Designing a helical minibinder against an ArsR family regulator

A leucine near the C-terminal end of the target, a bacterial ArsR family transcriptional regulator, lay where two helices of a 66-residue minibinder came together over the site. Every structure and every effect on binding described here came from computational prediction, and none was measured.

The target sequence was: MSAAIKSLDVRSASRLFKALGDETRLRIVALLSHGELCVCHFESALALTQSNTSRQLAVLKNAGIVEARRDASWVYYRLAPQLDEVCKAQLKALVATFARRDVLREDVERLLRSRGPNACR

The starting binder sequence was: PPEFFYAIEVAFRLIRAARDGDVAALRGILAEVEERARRDPGDWILQLLLDKARHETRHGERRARQ

In silico complex, binder last:
């Protein structure tokens, strides 16, 4: 059996796909598949307000897709480490199709153009 | 395309190195991007990476000089 959805209970799989059924949340997950980011990185990359960004991260956190961790006075987000490896592989495969689209390119461009002296100031 | 994946990977390497204050990593990334940009001077994403790498390295060096 190779299907990740089959190895999860149906309720958990449904919750995962419902949380990912939003363009902004898909972009967040796509960015996080490459590493941890703090809220100010998402604000820059997504061109969103702090409140909108925080709301989208909360939806993903409540769905168990991402988790926050503190690093001194900063809060960073990552893909939840308790997601099983098959689920993580499916997320990465889904996101890889977006890497060939201009939407993530613009997000990365905005992130690179940001001139903050340190993350999350 | 492979160049876009390169740009994403380097962007996240820069973010991590800057977060950690790892000046040696910042310098290494800068040198790598300088070499790539020299080989393709018309690549605008490499120019953005170069600008970002320069900024983060200068900032990291200033902090390390306490």
């Amino acid at each position: 059996m190779s299907a990740a959805i089959k190895s999860l209970d149906v309720r958990s799989a449904s919750r995962l796909f419902k949380a990912l059924g939003d363009e902004t949340r898909l972009r967040i997950v796509a960015l996080l598949s490459h590493g941890e980011l703090c809220v100010c990185h998402f604000e820059s990359a997504l061109a969103l307000t702090q409140s909108n960004t925080s709301r989208q991260l909360a939806v993903l956190k409540n769905a168990g897709i991402v988790e926050a961790r503190r690093d001194a006075s900063w809060v960073y987000y990552r893909l939840a480490p308790q997601l099983d490896e098959v689920c993580k592989a499916q997320l990465k495969a889904l996101v890889a199709t977006f890497a060939r689209r201009d939407v993530l390119r613009e997000d990365v461009e905005r992130l690179l153009r940001s001139r903050g002296p340190n993350a999350c100031r | 395309p492979p160049e876009f994946f390169y740009a994403i990977e380097v962007a996240f390497r820069l973010i991590r190195a800057a977060r950690d204050g790892d000046v040696a990593a910042l310098r290494g990334i800068l040198a790598e991007v300088e070499e790539r940009a020299r080989r393709d001077p018309g690549d605008w994403i490499l120019q953005l990476l170069l600008d970002k790498a320069r900024h983060e390295t200068r900032h990291g060096e200033r902090r390390a000089r306490q």

That leucine was the target's Leu112. From the binder's first helix, Phe4, Ile8, Ala11, Phe12 and Ile15 covered a largely nonpolar target surface that included His34, Leu37, Leu104, Val108, Leu111 and Leu112. From its third helix, Trp44, Leu48, Lys52, His55 and His59 followed the target from Glu109 into the loop carrying Pro117. Each design was made from, and compared with, the best sequence up to that point, called the parent sequence. All mutations were in the binder.

Against the parent sequence, Ile15Gln was predicted to give a poorer binder. Ile15, on the first helix, had rested against the target's Leu37, His41 and Leu111, whereas the glutamine variant could not be placed reliably. A polar amide between two leucines would probably give up its hydrogen bonds to water with little in return.

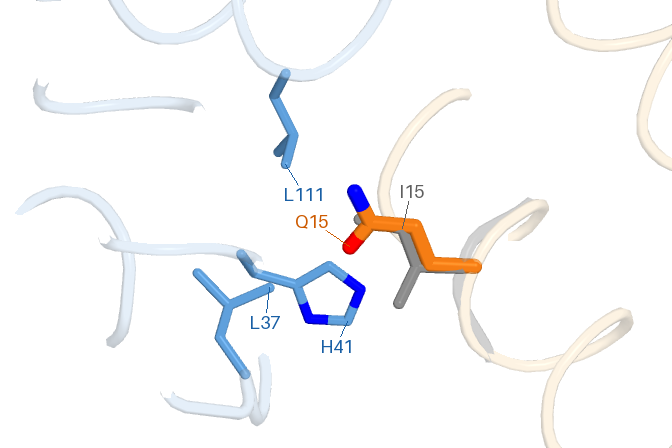
Ile15Gln is laid onto the parent's pose, with the old side chain in gray, the new one in orange, and the target's Leu37, His41 and Leu111 in blue. The close-ups each come from a single predicted structure, whose polar contacts are dashed; the text counts only contacts that most of the models share.

With Leu48His, His55Asn and His59Val in place, the binder appeared in prediction to fall far short of the parent sequence. Along the third helix, Leu48 had touched the target's Leu112 and Arg113, His55 had hydrogen-bonded to the backbone of its Arg115, and His59 had leaned on its Pro117. No dependable binding arrangement emerged, and this design alone could not show which mutation was responsible.

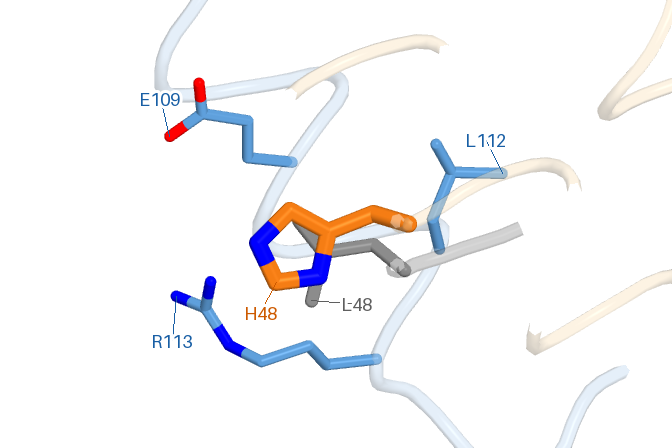
Leu48His is shown beside the target's Glu109, Leu112 and Arg113.

Leu48Ser, made alone, was predicted to strongly disfavor complex formation. The binder lost its well-defined position on the target. Serine is small and polar, so it presumably could not cover the target's Leu112 and the carbon stem of Arg113 as leucine had.

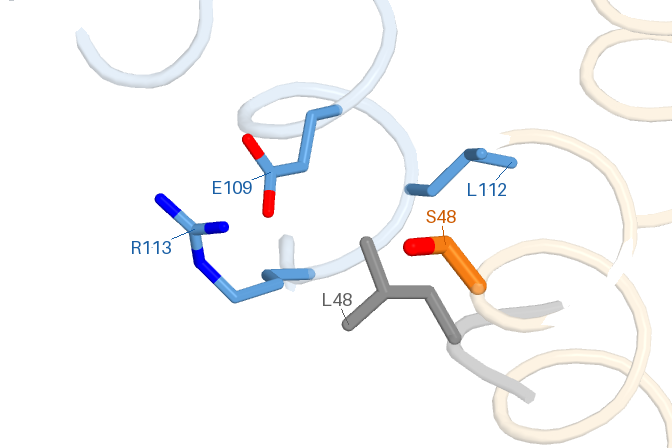
Leu48Ser is shown with the target's Glu109, Leu112 and Arg113.

The variant combining Ile8Val, Phe12Tyr and His55Asp was expected to bind the target far worse. Ile8 had contacted the target's His34 and Val108, and Phe12 its Leu31, His34, Gly35 and Leu37, but the variant's placement was uncertain. Valine removed a carbon, tyrosine added a hydroxyl, and aspartate put a charge where histidine had met the target's Arg115 backbone. Any of these could have contributed.

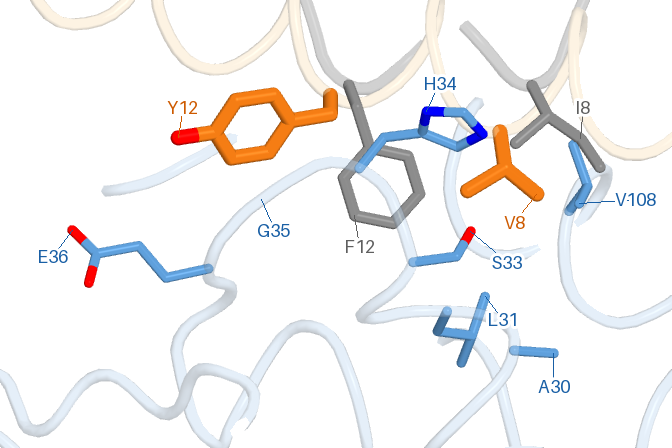
Phe12Tyr and Ile8Val appear with target residues including Leu31, His34, Gly35 and Val108.

Compared with the parent sequence, Leu48Glu was predicted to make a much poorer binder. Glutamate might in principle have paired with the target's Arg113, but no trustworthy complex was obtained. It would also have brought a negative charge near the target's Leu112 and Glu109. Together with the serine result, this suggested that position 48 needed nonpolar character.

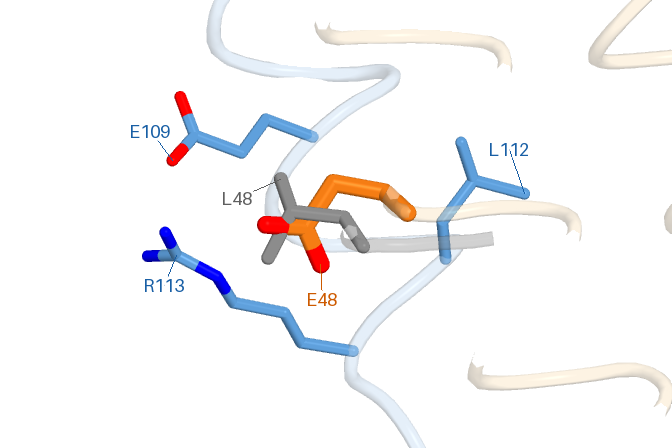
Leu48Glu is drawn next to the target's Glu109, Leu112 and Arg113.

With Phe5Asp in place, the modelled binder appeared to outbind the parent sequence by a large margin. Neither residue at this first-helix position kept a consistent contact with the target, so contacts did not explain the gain. Removing an exposed aromatic ring may have helped, as may placing a negative charge near the start of a helix and near an arginine-rich target. Asp5 was carried forward.

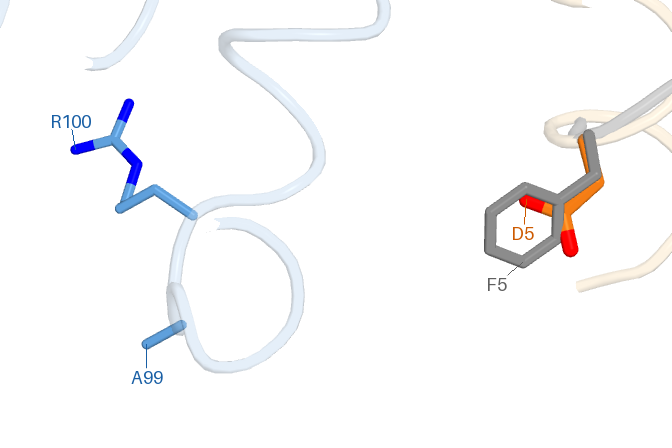
Phe5Asp is shown with the target's Ala99 and Arg100.

Together, Pro1Tyr, Phe12Lys and Leu48Trp were predicted to weigh heavily against complex formation. Pro1 had no regular partner, but in this parent Phe12 also reached the target's Leu111, and Leu48 its Glu109. The variant had no reliable fit. A charged lysine among leucines and an oversized tryptophan were both plausible causes, although neither was tested alone.

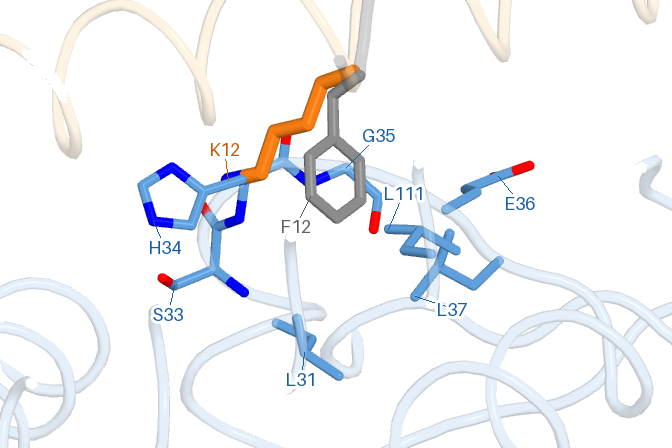
Phe12Lys is laid onto the parent's pose, among target residues including Leu31, His34, Leu37 and Leu111.

The His55Arg variant was computed to bind the target about as well as the parent sequence. His55 had only grazed the target's Arg115 in this parent, while arginine hydrogen-bonded to the target backbone at Leu112 and Ser114. Those bonds may have just repaid the cost of ordering a long, well-hydrated side chain. His55 was retained.

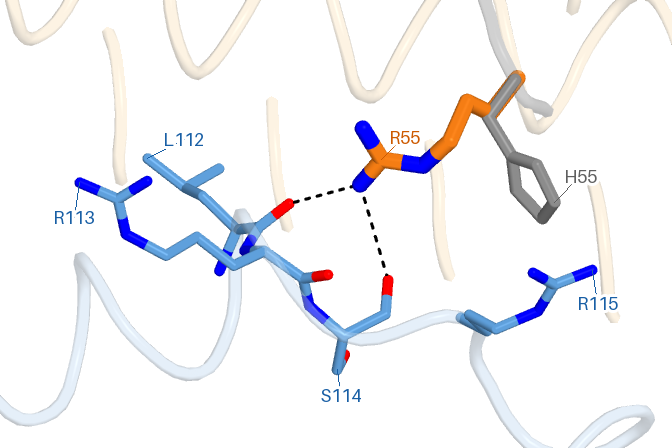
His55Arg is shown along the target's Leu112, Arg113, Ser114 and Arg115.

Against the parent sequence, Arg19Pro was predicted to leave a weaker binder. Arg19, late in the first helix, had formed a salt bridge with the target's Glu36 and lain against its Tyr76, despite the like charge of its Arg69 nearby. Proline kept neither contact. The binder's Phe12 and Ile15 also lost touch with the target's Leu31 and Leu37, respectively, perhaps because proline, which lacks a backbone amide hydrogen, distorted the helix.

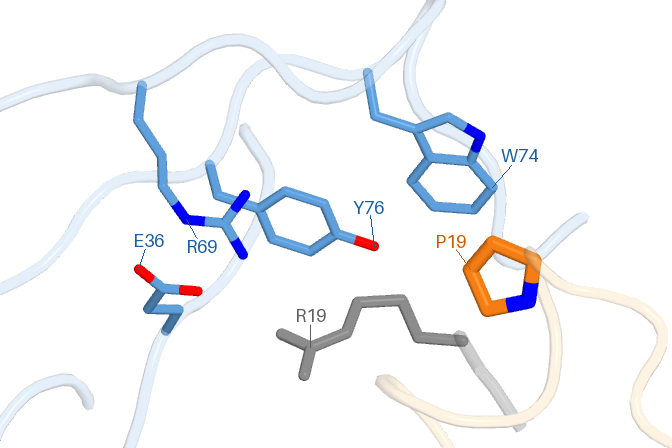
Arg19Pro appears with the target's Glu36, Arg69, Trp74 and Tyr76.

With Val10Asn in place, the binder appeared in prediction to outperform the parent sequence. Neither valine nor asparagine at this first-helix position steadily touched the target, although the binder's Ile45 gained a contact with the target's Leu112. A small adjustment between the binder's helices was one possible, indirect explanation. Asn10 joined Asp5 in the parent sequence.

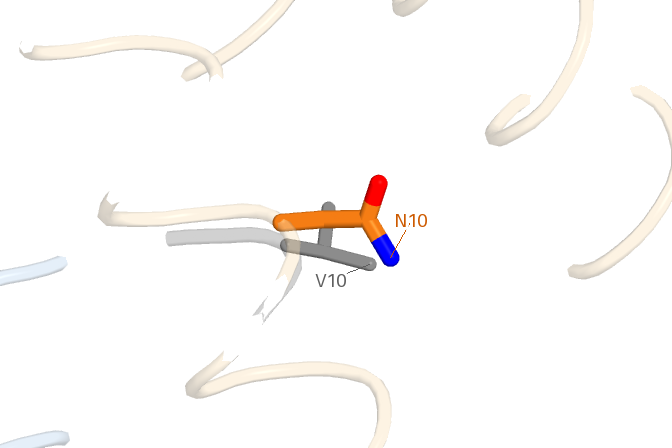
Val10Asn is shown with no target residue close enough to be drawn.

Phe12Met, Arg19Pro and Trp44Arg together likely disfavored complex formation, according to the prediction. Met12 kept most of phenylalanine's neighbors but lost the target's Leu111. Pro19 touched the target's Trp74, giving up salt bridges to its Glu36 and Asp71. Arg44 formed a salt bridge with the target's Glu109, where tryptophan had simply rested, but also came near its Arg113. Arg19Pro had been unfavorable alone and was the natural suspect, while the effects of the other two remained unresolved.

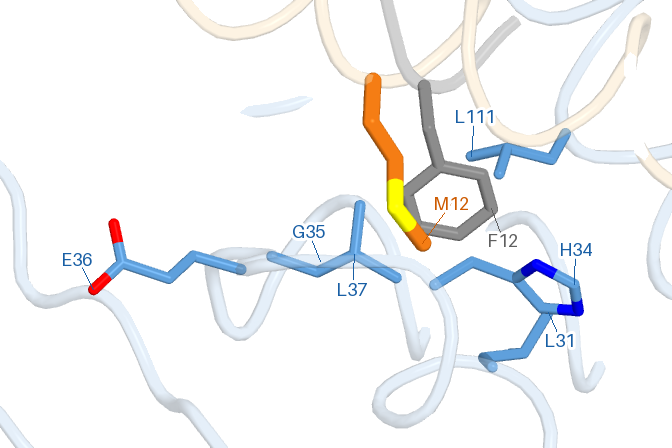
Phe12Met is drawn among target residues including Leu31, His34, Leu37 and Leu111.

The Gly28Ala variant and the parent sequence were predicted to bind about equally. Position 28 lay on the second helix and had no lasting target contact with either residue. Alanine generally suits a helix better than glycine does, but no benefit showed here, and Gly28 stayed.

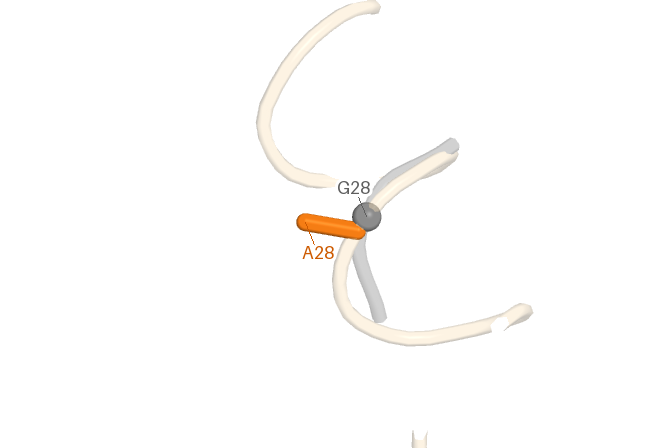
Gly28Ala is shown with no target residue near enough to appear.

Relative to the parent sequence, Leu49Phe was predicted to give a far poorer binder. Both side chains reached the target's Leu112 from the third helix, yet the binder's Phe4, Phe12 and Ile15 lost contact with the target's Val108, Leu111 and Leu37, respectively. The larger ring may have acted as a wedge, keeping its own contact while displacing the first helix.

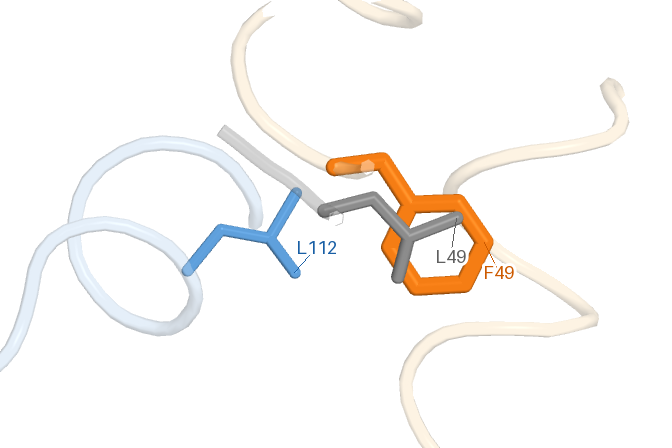
Leu49Phe is shown against the target's Leu112.

With Ile8Arg in place, the modelled binder appeared to underperform the parent sequence. Arginine still lay against the target's His34 and Val108, and the binder's Ala11 gained a contact with the target's Leu112, so the contacts offered no clear cause. A flexible, charged side chain was probably a poor substitute for compact isoleucine in a partly buried position.

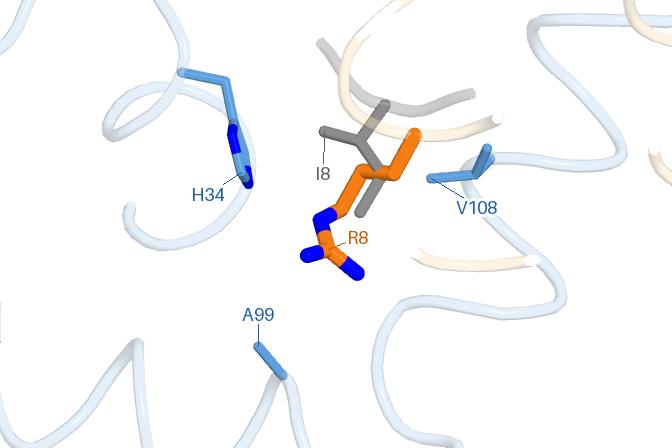
Ile8Arg appears with the target's His34, Ala99 and Val108.

Pro1Asp was predicted to favor complex formation. Proline at the binder's N-terminus had made no steady contact, whereas aspartate formed a salt bridge with the target's Arg105. The gain plausibly came from adding a complementary charge at the rim while leaving the nonpolar center alone. Asp1 was carried forward with Asp5 and Asn10.

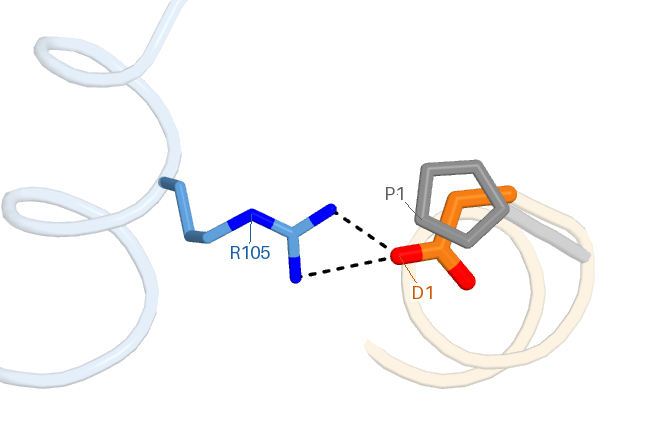
Pro1Asp is shown beside the target's Arg105.

The variant carrying Trp44Arg, Lys52Trp and Glu56Ala was expected to bind the target better, and all three mutations were kept. Arg44 again paired with the target's Glu109. Lys52 had touched the target's Leu112 and hydrogen-bonded to its Ser114. Trp52 kept both partners, hydrogen-bonded to the target's Leu111 backbone, and spread over its Leu111, Gly116 and Pro117. Glu56 had only brushed the target's Arg115 and Gly116, whereas Ala56 settled against Pro117, as did the binder's Ile15 and Ala18. Closer packing around this loop may have outweighed the contacts that Phe12 and Ile15 lost with target leucines, but no single mutation could be credited.

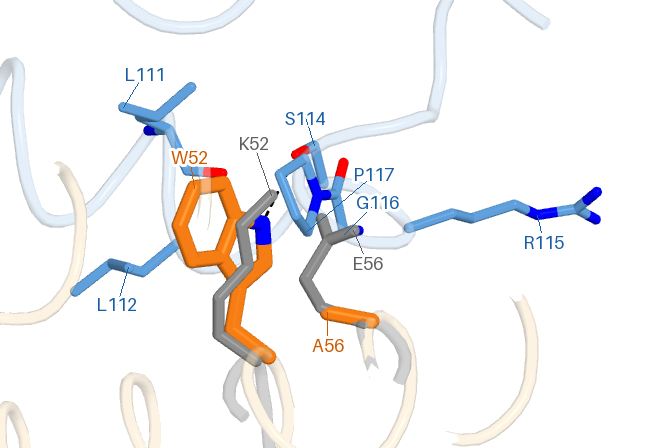
Lys52Trp and Glu56Ala are drawn with target residues including Leu111, Leu112, Ser114, Gly116 and Pro117.

That design was the best overall and was predicted to bind far better than the starting sequence, with a confidently modelled interface. It carried Pro1Asp, Phe5Asp, Val10Asn, Trp44Arg, Lys52Trp and Glu56Ala.

Its sequence was: DPEFDYAIENAFRLIRAARDGDVAALRGILAEVEERARRDPGDRILQLLLDWARHATRHGERRARQ

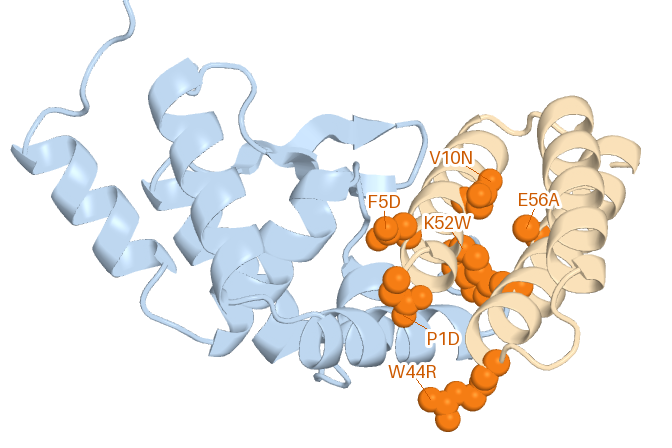
The whole final complex is shown with the target in pale blue, the binder in pale orange, and the side chains that differ from the start as orange spheres.

For this target, the predictions favored a closely fitted nonpolar center. The binder's Phe4, Ile8, Phe12 and Ile15 supplied one side, and its Leu48 and Leu49 covered the target's Leu112 from the other. At the rim they favored complementary charges, with binder Asp1 facing target Arg105 and binder Arg19 facing target Glu36. Arg44, Trp52 and Ala56 were favored as a group, placing a positive charge by the target's Glu109, and a broad ring and a small side chain against its Pro117 loop. Aspartate at binder position 5 and asparagine at position 10 were preferred even without direct contacts, while position 55 accepted histidine or arginine.

The predictions argued against polar or charged side chains at binder positions 8, 15 and 48, a bulky ring at position 49, and proline at position 19. Every design that replaced Phe12 also fared worse, although always with other mutations present, so keeping phenylalanine there was the cautious choice.